Side-chain replacements in a nanobody against an isochorismatase-like domain-containing protein

An isoleucine in a surface loop is the most distinctive residue of the site studied on this isochorismatase-like domain-containing protein. A histidine follows it in the chain, and a neighbouring proline-rich loop presents further nonpolar surface and a glutamate. The structures and binding effects described here are model predictions, so experiments might show something different.

Target sequence: MSQSGKAFRELTGQKPSTATTSDSTLIIVDAQNEYAEGALKVTNAAETREATAGLLERYRAAKGRVVHVTHSVPEGTPVFTPGTRLAEEFDELKPKDGEKVVQKIHPSAFADTVLHDYLRGSGGQKIVLAGYMAHVCVSTTARDGARLGYDVLIAEDCVGDRDIPGASGAEVTKMVMHELADFFATVVKSTDIK

Starting nanobody sequence: EVQLVESGGGLVQPGGSLRLSCAASGRTSGLSSMAWYRQAPGKGRELVAGILWGVLPFYADSVKGRFTISRDNAKNTLYLQMNSLRPEDTAVYYCAALGVDTDSPDPGQRSIYNYWGQGTLVTVSS

Here is the predicted structure of the unmutated complex.
Amino acid sequence: MSQSGKAFRELTGQKPSTATTSDSTLIIVDAQNEYAEGALKVTNAAETREATAGLLERYRAAKGRVVHVTHSVPEGTPVFTPGTRLAEEFDELKPKDGEKVVQKIHPSAFADTVLHDYLRGSGGQKIVLAGYMAHVCVSTTARDGARLGYDVLIAEDCVGDRDIPGASGAEVTKMVMHELADFFATVVKSTDIK
Amino acid sequence: EVQLVESGGGLVQPGGSLRLSCAASGRTSGLSSMAWYRQAPGKGRELVAGILWGVLPFYADSVKGRFTISRDNAKNTLYLQMNSLRPEDTAVYYCAALGVDTDSPDPGQRSIYNYWGQGTLVTVSS
């Protein structure tokens, strides 16, 4: 326990938010095989995809709203290579009928996509984020979501990252969760979403 | 619409250099990644080099160390500096960009679209 400061939201009297499978939209960001078996392999893919599958199952059982976001890159690109397994979503997390699919070409799932319009049309103001990478697509999506007025939650056991120069994937993920929880979002465990 | 116009191709001797340019115009705000492809006579189109999100360059193995991709954000222009050219680099070089069609008739889904230039011929010969 080396934490010594107060969160910005705490200093302004804001309380952590909550979500249920009925009052929120689950948004699974870039749960694609690149992060399990490609050049961008994250250090905790097995644990996070298992947690995400459990959370997804609960949203489906409740007939809750689910959005699947995938990242697209040019043909022949060595990451997320189109037409290969690397571009495909994890098998257990693939969309089912009635679930929204959004393709993106920027880190944020909101940038130049229908996501904002879709969420406004569905009436929900709470979004729960899962997926990869914590410091890139999850972080940018959370920050955009907050700017757009959404009540943003992150299921921290459903997000992960890779080792980068200077930090392990676990250290990166942990720091990103601290940064987001300070100002932009509520960080929860997936099992806290009932 | 987005339009991509290549220039800088030509005839060059083996070991020589050329610099290709690709100027993007139109609704360029929807573009993400840009790349160079090439197609030699009788062969399929292949990736040469690209830039993901304007920041991450990548290269086909056949050109690593010889070709450099860059962009000038002020001019909306992608460059390919080709050094140590070989006869097997002879091809029509195409600029491509990945973008989003914001006018898609599907109300719940925007289409991802590849924009292509018309190509510029590079011939490496004695």

Residues are numbered sequentially along each chain, without an antibody numbering scheme. In the starting model, binder Ser32 in CDR1 and Leu98, Val100 and Ile112 in CDR3 gather around target Ile105. Binder Leu52 and Phe58 in CDR2 lie against the target loop running from Val73 to Val79, and binder Trp53 hydrogen-bonds to target His71. Each mutant is compared with the parent sequence, meaning the best design at that point.

(1) If the binder takes on Leu52 to Gly, its engagement with the target is predicted to be impaired. In the parent sequence, this CDR2 leucine rests against target Val73 and Thr77, whereas the mutant cannot be placed reliably on the target. Glycine removes the side chain and loosens the backbone, and either effect could account for the loss. Leu52 is retained.

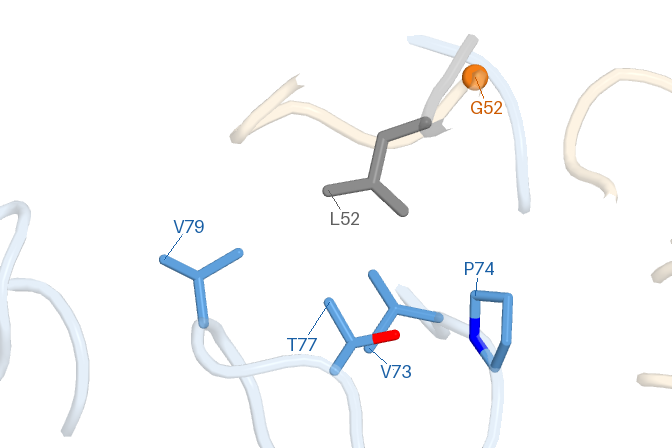
Binder Leu52 to Gly, overlaid on the parent pose, with the old side chain in gray, the new residue in orange and target Val73, Pro74, Thr77 and Val79 in blue. Only one of the repeated predictions is pictured each time, with dashes for its possible hydrogen bonds; some don't hold up in repeat predictions, and the text doesn't count them.

(2) Gly30 to Thr is expected to make little difference to binding. The CDR1 glycine only grazes target Ile105 and Asp112, and threonine remains just as marginal while also brushing target His106. The position appears to have room for a small branched side chain but offers it no firm partner. The replacement is not carried forward.

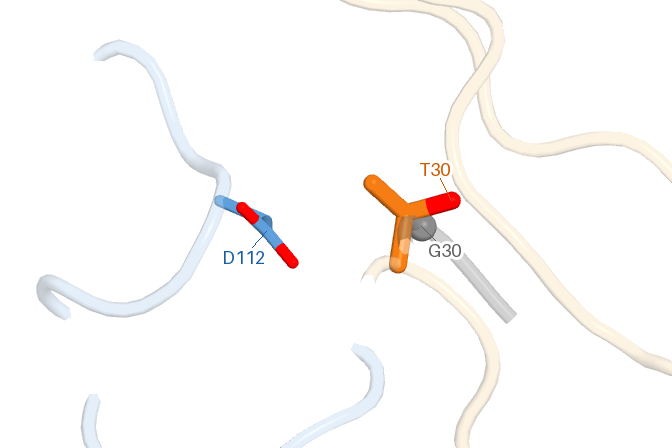
Binder Gly30 to Thr, shown with target Asp112.

(3) Assuming the binder acquires Leu52 to Ser, the complex is predicted to be less stable. As with glycine, no dependable pose emerges in place of the one in which leucine meets target Val73 and Thr77. Serine lacks the unusual flexibility of glycine, so the loss of nonpolar bulk is the likelier common cause. The parent sequence is unchanged.

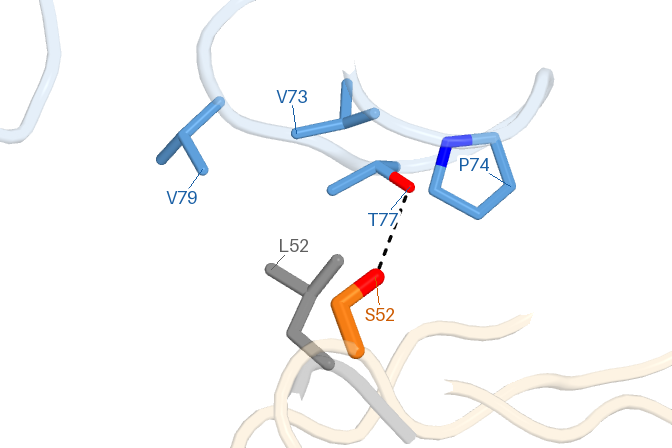
Binder Leu52 to Ser, shown with target Val73, Pro74, Thr77 and Val79.

(4) Comparing Phe58 to Leu with the parent sequence, the predicted binding advantage goes to the mutant. The CDR2 phenylalanine covers target Thr77 and Pro78, while leucine keeps only Pro78. Binder Leu47 also loses its contact with target Gly76, as does binder Leu52 with target Val73. These losses do not explain the gain, although a smaller aliphatic group may sit more comfortably against the proline ring. Leu58 enters the parent sequence.

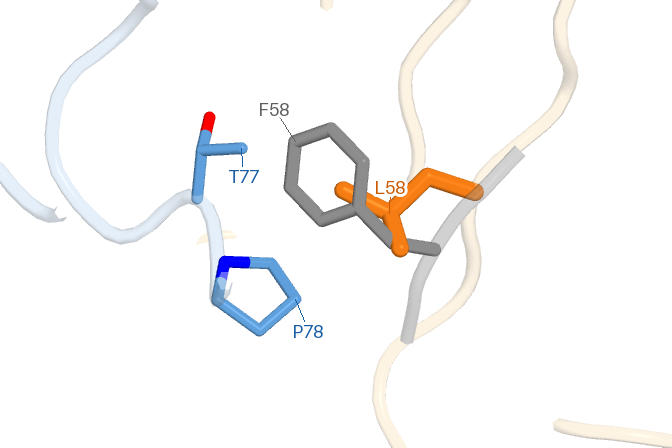
Binder Phe58 to Leu, shown with target Thr77 and Pro78.

(5) If the binder takes on both Gly30 to Leu and Leu31 to Tyr, its engagement is expected to be severely impaired. In the parent sequence, Gly30 lightly touches target Ile105, His106 and Asp112, and Leu31 skims target His106. The mutant yields no trustworthy pose. Enlarging adjacent CDR1 residues may crowd the target loop or reshape CDR1 itself, but the effect cannot be assigned to either replacement. Neither is kept.

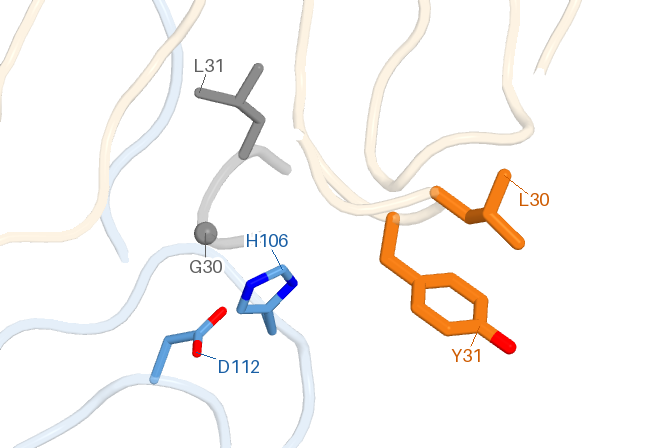
Binder Gly30 to Leu and Leu31 to Tyr, overlaid on the parent pose, with target His106 and Asp112.

(6) Asn114 to Met is predicted to improve binding. The CDR3 asparagine has no consistent contact with the target, whereas methionine reaches target Pro74. A longer, flexible, nonpolar side chain suits the hydrocarbon face of a proline, and this added packing plausibly accounts for the gain. Met114 is carried forward alongside Leu58.

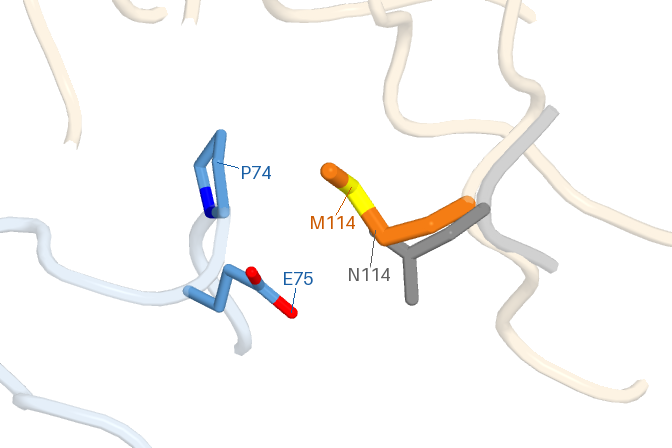
Binder Asn114 to Met, shown with target Pro74 and Glu75.

(7) Assuming the binder acquires Val100 to Arg and Arg110 to Asn, both in CDR3, the complex is expected to be about as stable as before. Binder position 100 exchanges its packing against target Ile105 for hydrogen bonds to the backbone of target Gln103 and Asp112. Binder Arg110 lies along target Asp112, Thr113 and Val114, which the shorter asparagine hardly reaches. A gain at one position may offset a loss at the other, or both may be neutral. The pair is not adopted.

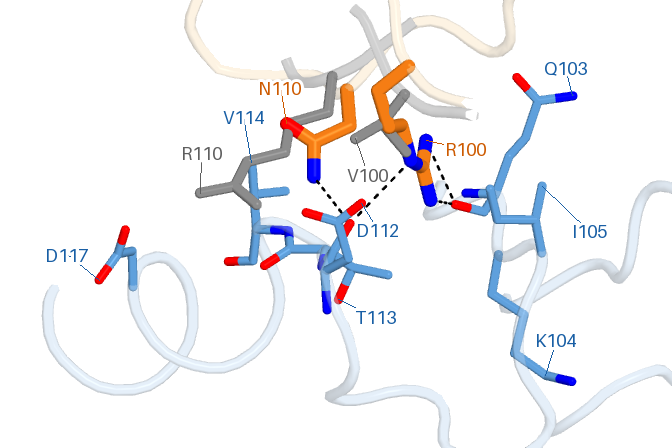
Binder Val100 to Arg and Arg110 to Asn, shown with target Gln103, Ile105, Asp112, Thr113 and Val114.

(8) Set against the parent sequence, Ser32 to Asn gives a near tie in predicted binding. The CDR1 serine contacts target Ile105 and hydrogen-bonds to its backbone. Asparagine gives up that bond but lies against both Ile105 and His106 of the target, and binder Ile112 gains a contact with target Lys104. The extra packing may compensate for the missing bond. Ser32 stays.

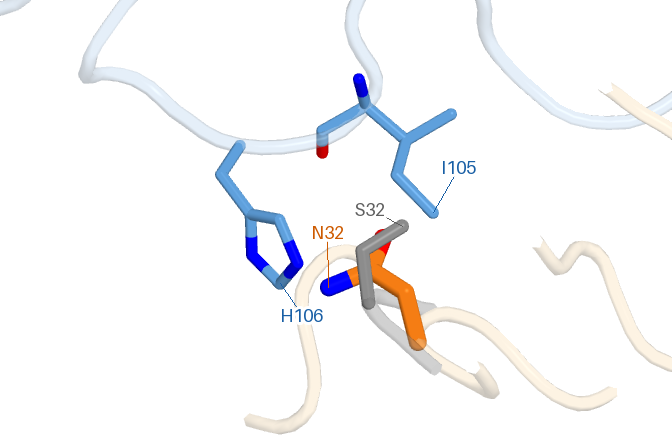
Binder Ser32 to Asn, shown with target Ile105 and His106.

(9) If the binder takes on Gly99 to Thr and Gln109 to Leu, its engagement is predicted to weaken. Both positions are in CDR3. Position 99 makes only glancing contact with target Ile105 before and after, and position 109 loses a faint contact with target Val114. Such small differences do not explain the result, which may instead reflect a change in loop conformation. Both replacements are dropped.

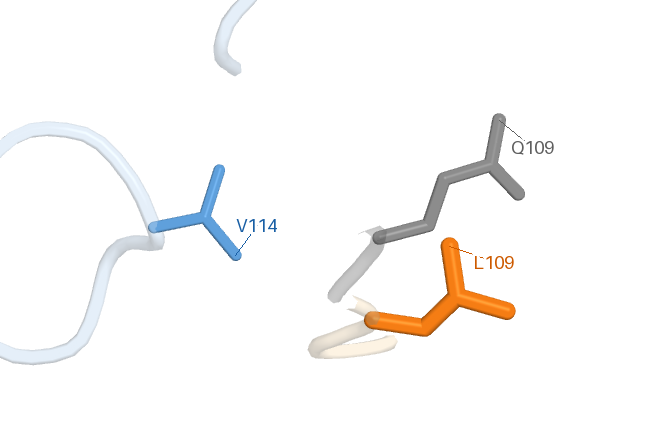
Binder Gln109 to Leu, shown with target Val114.

(10) Leu31 to Lys is expected to impair binding. Either side chain at this CDR1 position just brushes target His106. Elsewhere, however, binder Ser32 loses its hydrogen bond to the backbone of target Ile105, and framework Arg45 of the binder loses a salt bridge to target Glu75. Leucine may therefore support the shape of CDR1, with a charged substitute altering how the whole nanobody sits. Leu31 is retained.

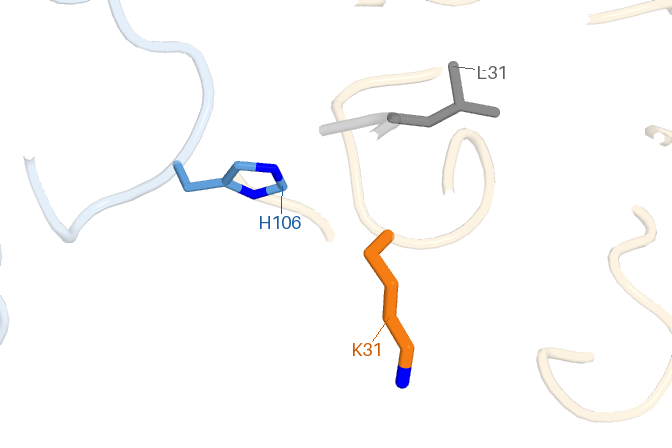
Binder Leu31 to Lys, with the parent binder overlaid on the mutant pose, beside target His106.

(11) Assuming the binder acquires Leu98 to Phe and Ile112 to Pro, the complex is predicted to be more stable. Phenylalanine keeps the leucine's contacts with target Val73, Pro74 and Ile105 and extends to Ser72. Proline meets target Ser72, Gln103 and Ile105, as isoleucine does. The backbone of binder Gly30 gains a hydrogen bond to target His106, and binder Arg110 gains a salt bridge to target Asp117, while binder Ser33 and Leu52 no longer lean on target Pro74. The aromatic ring may fill the space between the target loops and the proline may stiffen CDR3, but their contributions cannot be separated. Both join the parent sequence.

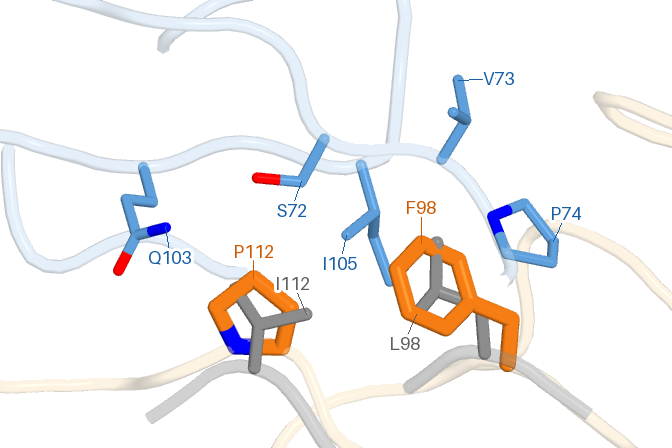
Binder Leu98 to Phe and Ile112 to Pro, shown with target Ser72, Val73, Pro74, Gln103 and Ile105.

(12) Between Arg110 to Leu and the parent sequence, predicted binding is roughly even. Leucine preserves the packing against target Thr113 and Val114 but cannot form the arginine's hydrogen bond to the Thr113 backbone or its salt bridge to target Asp117. The bond from binder Gly30 to target His106 also disappears. Nonpolar contact seems sufficient here, perhaps because exposed polar bonds must compete with water. Arg110 remains.

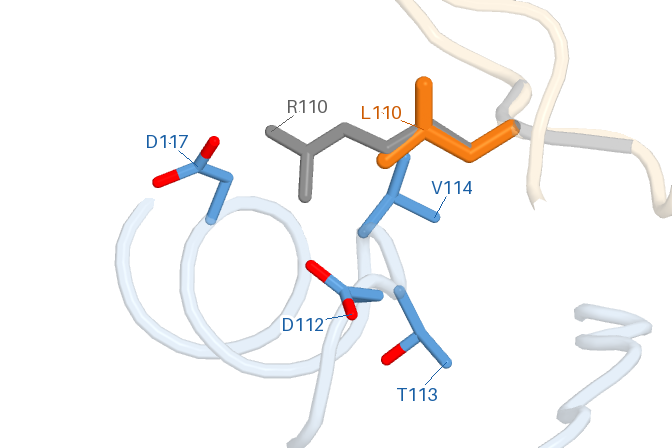
Binder Arg110 to Leu, shown with target Asp112, Thr113, Val114 and Asp117.

(13) If the binder takes on Pro112 to Tyr, its engagement is expected to be greatly reduced. Tyrosine still contacts target Ser72, Gln103 and Ile105, but binder Gly30 loses its bond to target His106, and binder Arg110 loses its bonds to target Thr113 and Asp117. The same bonds vanish without evident cost in mutant 12, so they are unlikely to explain the decline alone. More plausibly, the large ring fits poorly or distorts CDR3 at a position that accepts proline or isoleucine. Pro112 is kept.

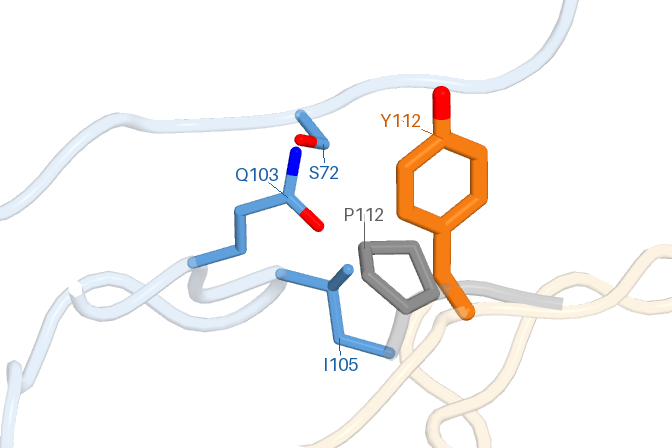
Binder Pro112 to Tyr, shown with target Ser72, Gln103 and Ile105.

(14) Trp53 to Phe, combined with Met114 to Asn, is predicted to weaken binding sharply. In CDR2, phenylalanine still lies against target His71 and Val73, but it lacks the indole NH and loses the hydrogen bond to His71. Asparagine gives up the methionine's contact with target Pro74. Binder Gly30 and Ser32 also lose their hold on target His106, and binder Arg110 its salt bridge, although binder Leu47 regains target Gly76. Mutant 6 suggests that removing methionine carries part of the cost, leaving the tryptophan's share uncertain. The parent sequence stands.

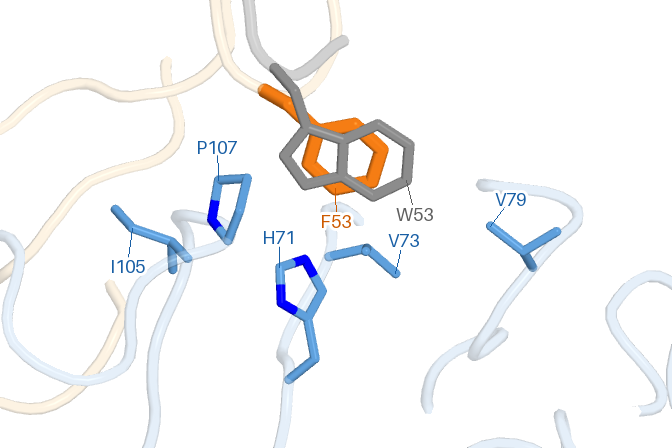
Binder Trp53 to Phe, shown with target His71, Val73, Val79, Ile105 and Pro107.

(15) Assuming the binder acquires Ser32 to Leu and Phe98 to Val, the complex is expected to be far less stable. Leucine stays against target Ile105 and His106 but cannot make the serine's hydrogen bond. Valine retains target Pro74 and Ile105 while falling short of Ser72 and Val73. Binder Val100 also parts from target Ile105, and binder Gly30 loses its hydrogen bond, while binder Leu47 picks up target Gly76. An underfilled centre and a crowded CDR1 are both possible causes. Neither replacement is adopted.

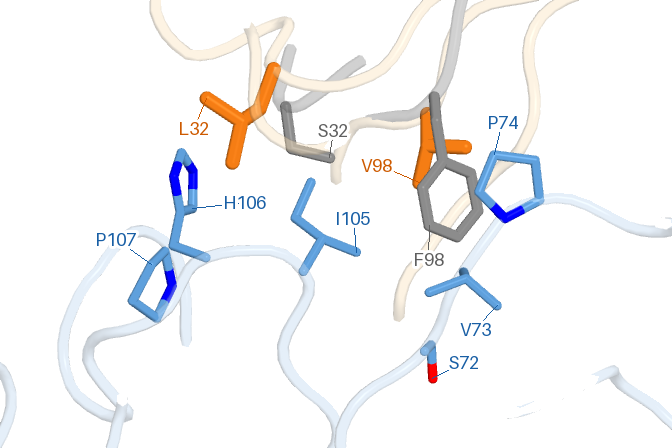
Binder Phe98 to Val and Ser32 to Leu, shown with target Ser72, Val73, Pro74, Ile105, His106 and Pro107.

The best design overall is mutant 11, which carries Phe58 to Leu, Leu98 to Phe, Ile112 to Pro and Asn114 to Met. Its predicted binding is far better than that of the starting nanobody, and its interface is modelled with moderate confidence.

Final nanobody sequence: EVQLVESGGGLVQPGGSLRLSCAASGRTSGLSSMAWYRQAPGKGRELVAGILWGVLPLYADSVKGRFTISRDNAKNTLYLQMNSLRPEDTAVYYCAAFGVDTDSPDPGQRSPYMYWGQGTLVTVSS

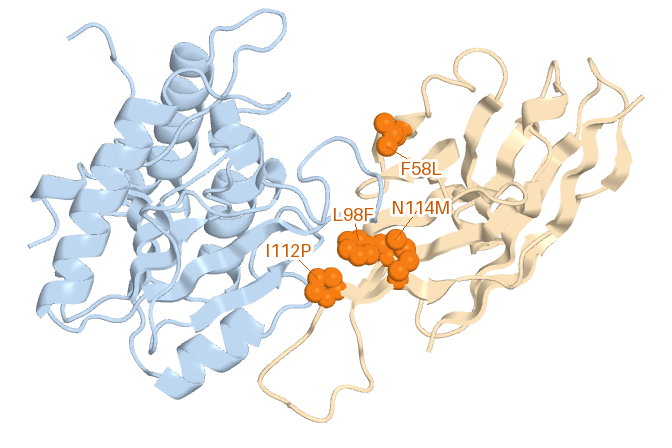
The whole final complex, with the target in pale blue, the binder in pale orange and the side chains that differ from the start as orange spheres.

The predictions favor a binder that covers target Ile105 and the Ser72 to Pro78 stretch with nonpolar side chains of suitable size. In CDR3, this means Phe98 spanning the two target loops, paired with a compact Pro112, and Met114 reaching target Pro74. In CDR2, leucine is preferred to phenylalanine at position 58, and to glycine or serine at position 52, while Trp53 supplies both packing and a hydrogen bond at target His71.

Polar contacts surround this core. Binder Gly30 and Ser32 bond to target His106 and Ile105, respectively, and the backbone of binder Gly108 bonds to target Lys100. Binder framework residues Tyr37, Arg45 and Trp116 meet target Glu75. Some polar bonds appear exchangeable, since binder position 32 accepts asparagine and position 110 accepts leucine.

The predictions disfavor very small residues at binder position 52, lysine at 31, tyrosine at 112 and asparagine at 114. On the evidence of paired replacements only, they also argue against enlarging positions 30 and 31 together, combining Thr99 with Leu109, or shrinking position 98 while placing leucine at 32.